User: The target is acylphosphatase from Eubacteriales: MNRYFIKVYGRVQGVGFRFNTEYLADHFSLTGWVKNCDDGTVEIEAQGQEDDIEAFKIKIQQGNRFIKVKDVYLKKIDVLYEEKSFRIIY

The starting nanobody is: QVQLQESGGGLVQAGGSLRLSCTTSGFTSNYYIMSWFRQAPGEEREFVGAIYVITGFTDYADSVKGRFTISRDNAKNTFYLQMNSLKTEDTAVYYCAKLGLFKAVNEPEDYDYWGQGTQVTVSS

All structures and binding outcomes here are computed rather than measured.

Numbering sequentially along each chain, the binder's F102, in CDR3, rests against target Q61 and V72. How does F102I affect binding strength?

Model: Predicted strength falls sharply, and no reliable pose emerges. Isoleucine branches close to the backbone, which may fit this spot poorly.

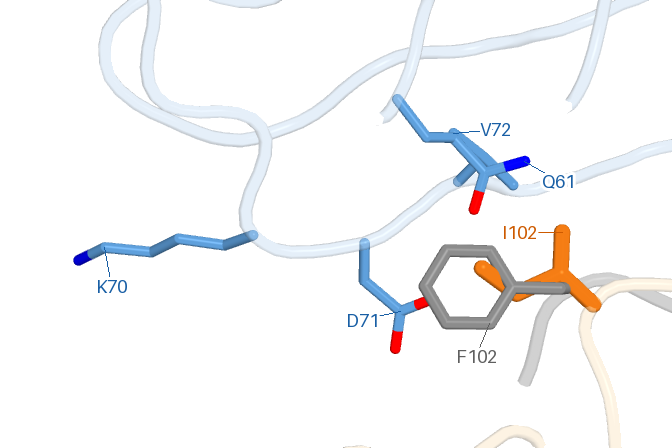
F102I is shown near target Q61 and V72, with the old side chain gray, the new one orange and target residues blue. Each close-up shows one of several predicted models, with close polar atoms joined by dashes; the text goes by what most predictions agree on, which may be fewer bonds.

User: V105 in CDR3 lies against target Y73 and K75 and makes a backbone-to-backbone hydrogen bond with L74. Does V105L raise, lower or preserve binding?

Model: It greatly lowers predicted binding, leaving the pose uncertain. The longer leucine may hold the two backbones apart.

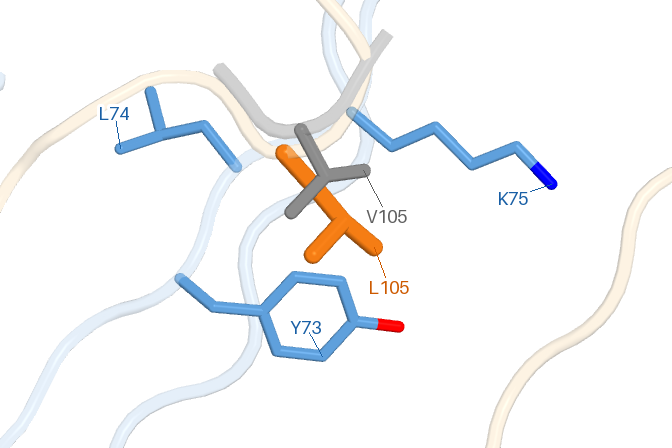
V105L is shown with target Y73, L74 and K75.

User: D59 in CDR2 touches and hydrogen-bonds to target Y73 and forms a salt bridge with K75. Is the D59N candidate a poorer binder?

Model: Yes, it is predicted to be far poorer, with no dependable pose. Asparagine keeps the shape but drops the charge, suggesting that the salt bridge matters.

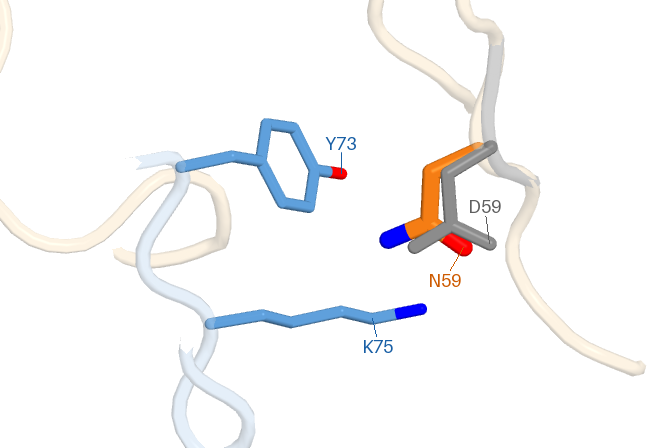
D59N is overlaid on the earlier pose beside target Y73 and K75.

User: I33 in CDR1 contacts target Y73. N106 in CDR3 touches target K75 and K76, hydrogen-bonding to the latter's backbone. What do I33V and N106D do together?

Model: Expected binding drops steeply, and the binder cannot be placed reliably. Reduced cover of Y73 or a lost hydrogen-bond donor could be responsible.

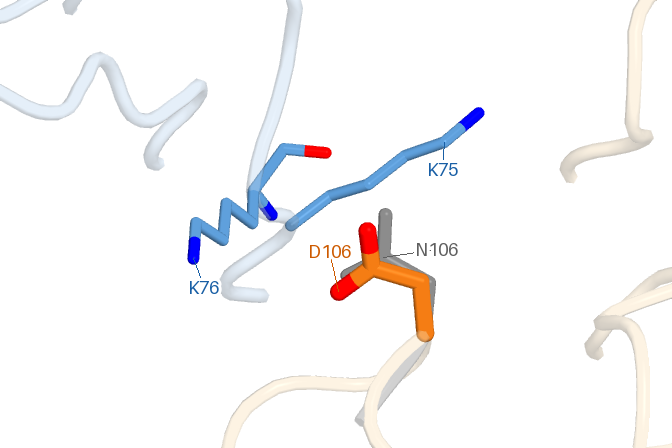
N106D is overlaid on the earlier pose near target K75 and K76.

User: Does D59Q with N106R, at those positions facing target Y73, K75 and K76, strengthen, weaken or preserve binding?

Model: It weakens predicted binding severely, with no settled pose. Removing a negative charge and adding a positive one probably suits the two lysines badly, though the effects cannot be separated.

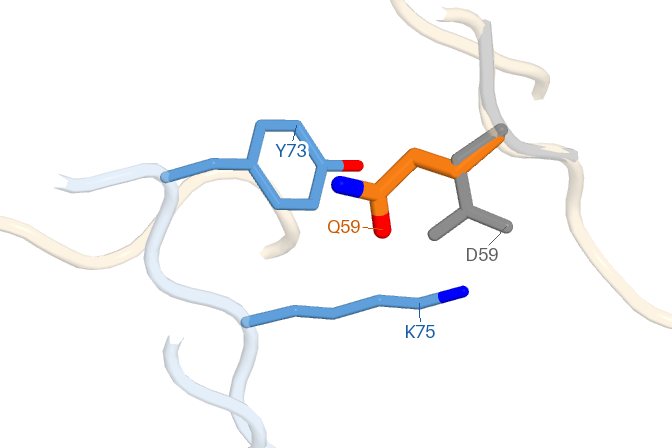
D59Q is superimposed on the earlier pose beside target Y73 and K75.

User: F57 in CDR2 sits against target K7 and Y73. Does F57I make a poorer binder?

Model: Yes, predicted binding is weaker and the pose is uncertain. A flat ring may cover these side chains better than a branched group.

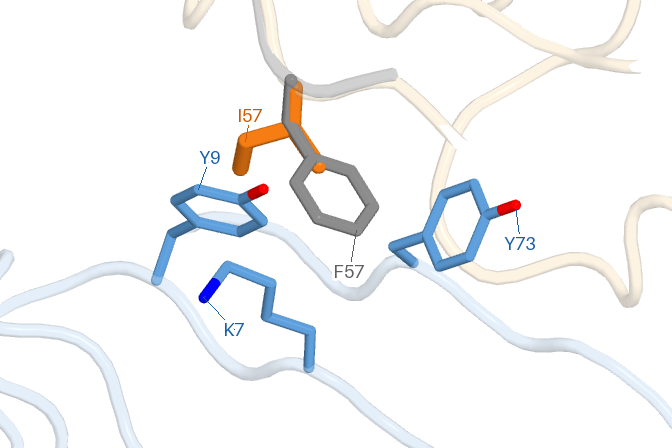
F57I is overlaid on the earlier pose near target K7, Y9 and Y73.

User: A104 in CDR3 touches target L74. What is the impact of A104V?

Model: Predicted binding increases greatly, and this becomes the working design. Valine reaches target Y4 as well as L74, probably burying more nonpolar surface. The backbone of binder framework residue Y60 also gains a hydrogen bond to target K75.

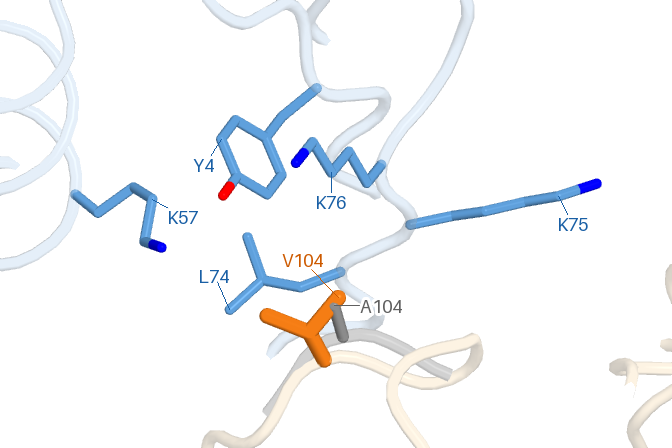
A104V is shown with target Y4, L74 and K75.

User: Binder F102 now contacts target Q61 and D71, while N106 still meets target K75 and K76. Does F102G with N106D raise, lower or preserve binding?

Model: It lowers computed binding substantially and gives no trustworthy pose. N106D has now appeared in two unfavorable pairs, which casts suspicion on it without isolating it.

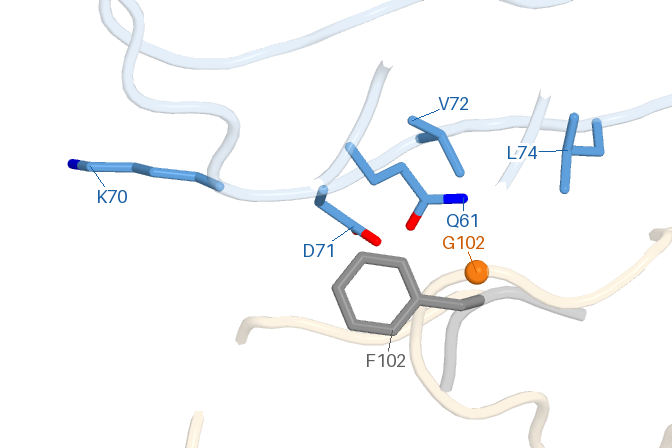
F102G is shown near target Q61, D71 and V72.

User: Y31 in CDR1 only grazes target K70. Is the Y31N candidate poorer than the working design?

Model: No, it is predicted to bind better, so Y31N is kept. Asparagine just brushes target D71, and such faint contacts do not explain the gain.

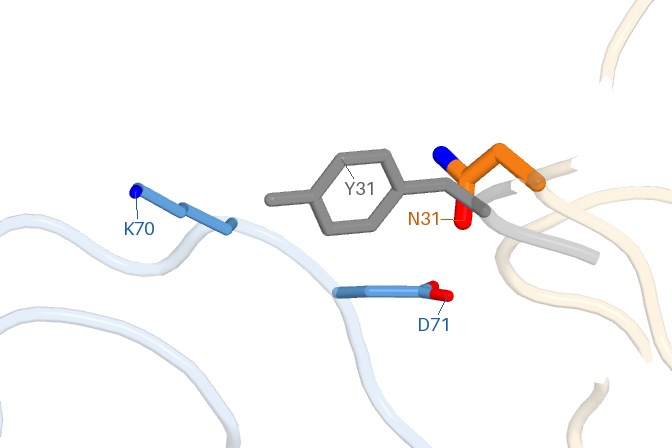
Y31N is shown beside target K70 and D71.

User: Binder V105 still lies against target Y73 and K75, bonded to the L74 backbone. How does V105T affect binding?

Model: Modelled binding decreases sharply, without a reliable pose. Threonine has valine's shape but trades a methyl for a hydroxyl. Taken with V105L, this suggests the site needs something both compact and nonpolar.

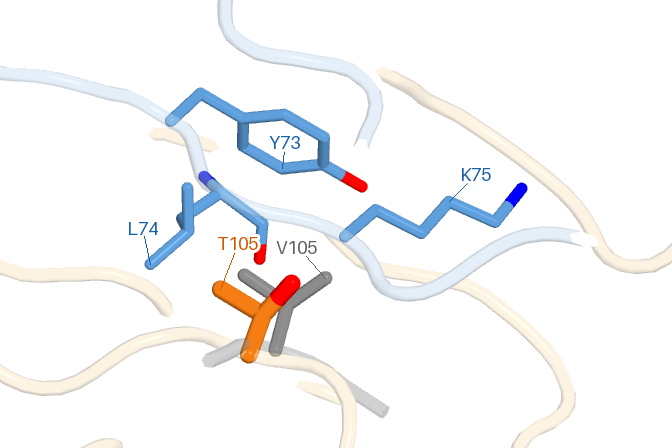
V105T is overlaid on the earlier pose by target Y73, L74 and K75.

User: T55 in CDR2 rests on target Y9. Does T55N, combined with that same V105T, improve, reduce or preserve binding?

Model: It greatly reduces expected binding, and the pose is again unresolved. V105T does that alone, so little can be inferred about T55N.

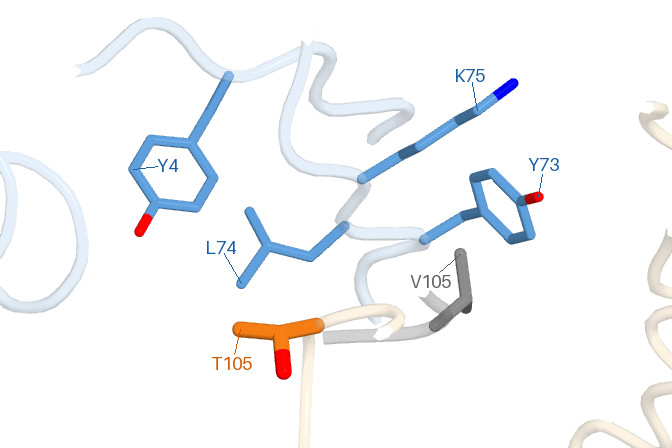
V105T is superimposed on the earlier pose among target Y4, Y73, L74 and K75.

User: Binder V104 contacts target Y4 and L74. Is V104Y a poorer binder?

Model: Yes, much poorer in the predictions. Tyrosine keeps both contacts and also touches and hydrogen-bonds to K57 on a target helix. The contacts alone do not explain the loss, though the bulky ring may strain the loop's fit.

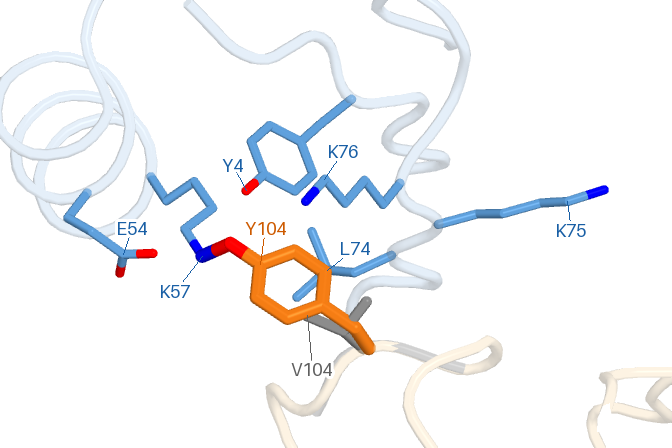
V104Y is shown with target Y4, K57 and L74.

User: Binder D59 leans on target Y73 and K75, with its hydrogen bond and salt bridge intact. What does D59S do?

Model: Predicted binding falls a long way. Serine still touches and hydrogen-bonds to Y73 but loses K75. Elsewhere, binder N31 gains a hydrogen bond to target D71, and binder F57 and V104 reach target F5 and K76, respectively. These do not compensate, which again points to the negative charge.

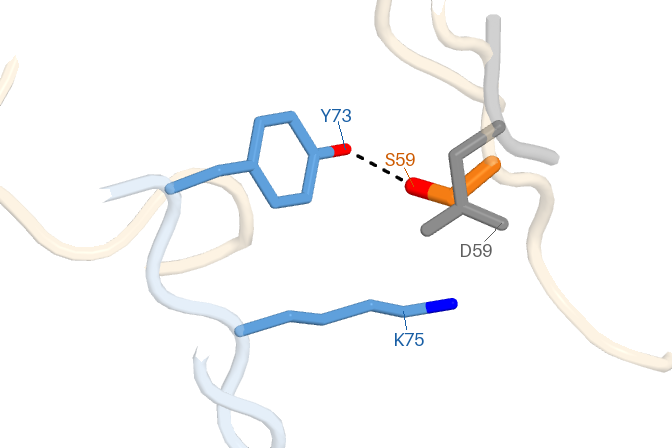
D59S is shown beside target Y73 and K75.

User: Binder F102 currently touches target Q61, K70, D71 and V72. Does F102G alone raise, lower or preserve binding?

Model: It raises predicted binding and joins the working design. Glycine only skims target V72 and L74, but binder N31 gains a hydrogen bond to target D71, and binder E107 a salt bridge with target K76. Glycine may let the loop settle in a way isoleucine cannot. This further implicates N106D in the earlier pairing, although that candidate also lacks Y31N.

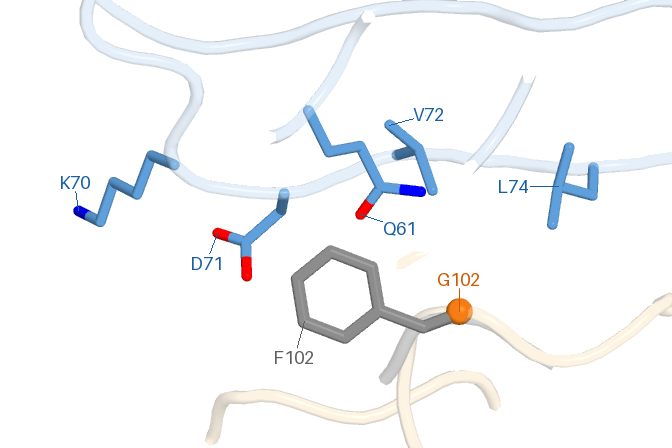
F102G is shown among target Q61, D71, V72 and L74.

User: In CDR2, Y52 contacts target Y9 and D71, hydrogen-bonding to the latter, while I54 has no stable target contact. Is Y52S with I54R a poorer binder?

Model: Yes, it is expected to bind less well. Arginine forms a salt bridge with target D71, but serine makes no lasting contact and binder N31 loses its hydrogen bond. Those losses may outweigh the new bridge.

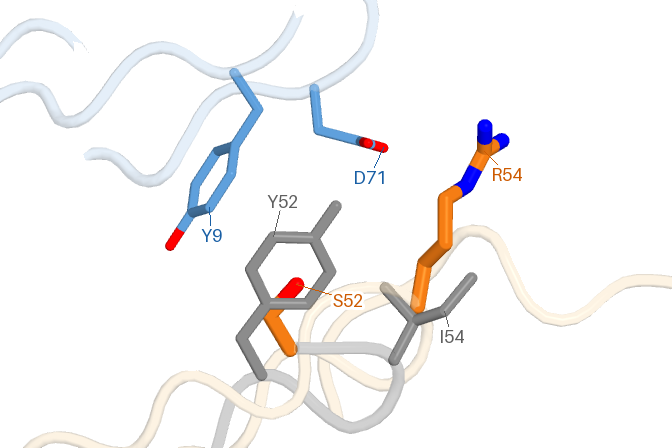
Y52S and I54R are shown near target Y9 and D71.

User: L101 in CDR3 touches target D71, as binder Y52 does. What is the effect of Y52T with L101M?

Model: Computed binding strength increases, and both replacements are kept. Threonine contacts target Y73 instead of Y9 and D71, methionine stays against D71, and binder N106 loses contact with target K75. A better fit around Y73 or methionine's flexibility might help, but neither replacement can be credited alone.

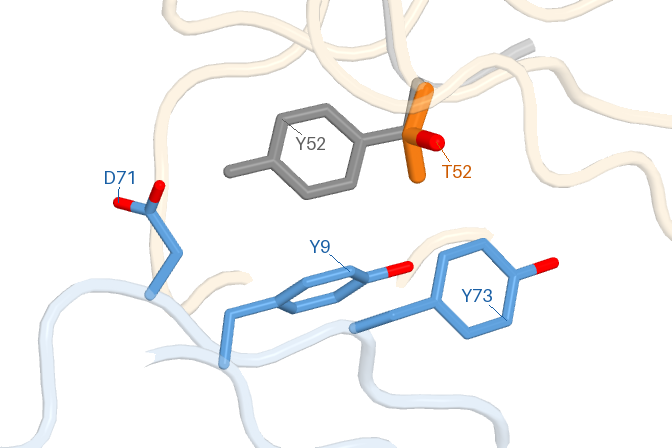
Y52T is shown with target Y9, D71 and Y73.

User: Binder N106 still touches target K76 and hydrogen-bonds to its backbone. Does N106W strengthen, weaken or preserve binding?

Model: It weakens predicted binding greatly, leaving no credible pose. Tryptophan is probably too large to reproduce asparagine's close approach to the backbone.

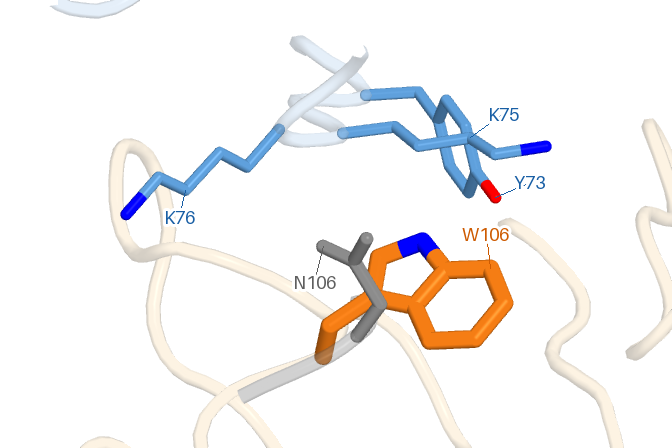
N106W is shown near target Y73, K75 and K76.

User: Binder F57 remains against target K7 and Y73. Is F57Y a poorer binder?

Model: No, it is predicted to be about equivalent, and the working design keeps F57. Tyrosine makes the same contacts, suggesting that the ring matters and the hydroxyl adds little.

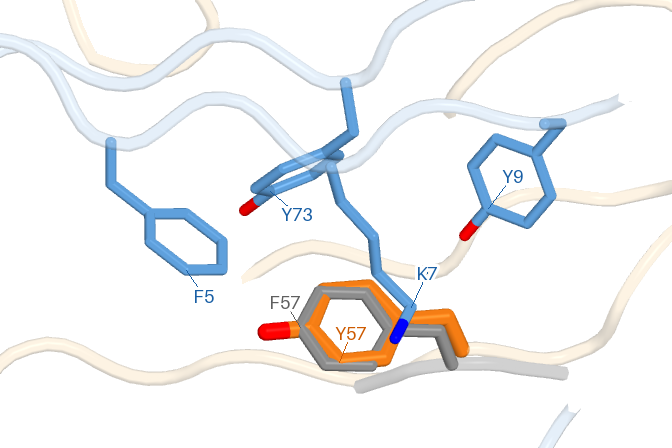
F57Y is shown beside target K7 and Y73.

User: How does binding respond to replacing that ring through F57R, together with I54R at the position lacking stable contact?

Model: Predicted binding decreases steeply. R54 forms a salt bridge with target D71 and R57 with target D39, but R57 also sits near the positive target K7, and binder T52 loses target Y73. Repulsion and lost aromatic packing plausibly outweigh the bridges, though I54R may contribute to the decline.

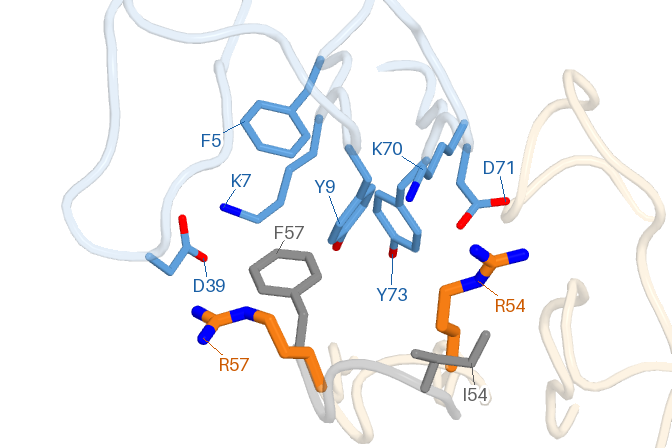
F57R and I54R are shown with target K7, D39, D71 and Y73.

User: Which design is best overall, and what does this target want from a binder?

Model: The best carries Y31N, Y52T, L101M, F102G and A104V. It is predicted to bind far better than the start, with a confidently modelled interface.

Its sequence is: QVQLQESGGGLVQAGGSLRLSCTTSGFTSNNYIMSWFRQAPGEEREFVGAITVITGFTDYADSVKGRFTISRDNAKNTFYLQMNSLKTEDTAVYYCAKLGMGKVVNEPEDYDYWGQGTQVTVSS

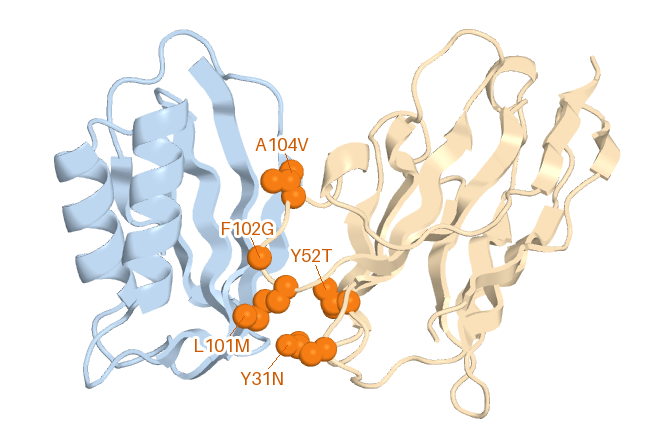
The whole complex shows the target in pale blue and the binder in pale orange, with side chains that differ from the start as orange spheres.

The predictions favor a binder that fits closely along the target strand from D71 to K76. In CDR3, that means compact, nonpolar valines: V104 against target Y4 and K75, and V105 against target Y73 to K75, with its backbone bonded to L74. Binder N106 supplies a small amide for the target K76 backbone, and glycine is preferred at 102.

In CDR2, they favor a negative D59 facing target K75 and an aromatic ring at 57 against target K7 and Y73. Binder I33 and T52 also cover Y73, T55 meets target Y9, and N31 and M101 meet target D71, although T52 and M101 are supported only as a pair.

They disfavor removing the charge at binder position 59, losing the ring at 57, isoleucine at 102, large rings at 104 or 106, and a longer or polar side chain at 105. Extra hydrogen bonds or salt bridges do not by themselves ensure stronger predicted binding.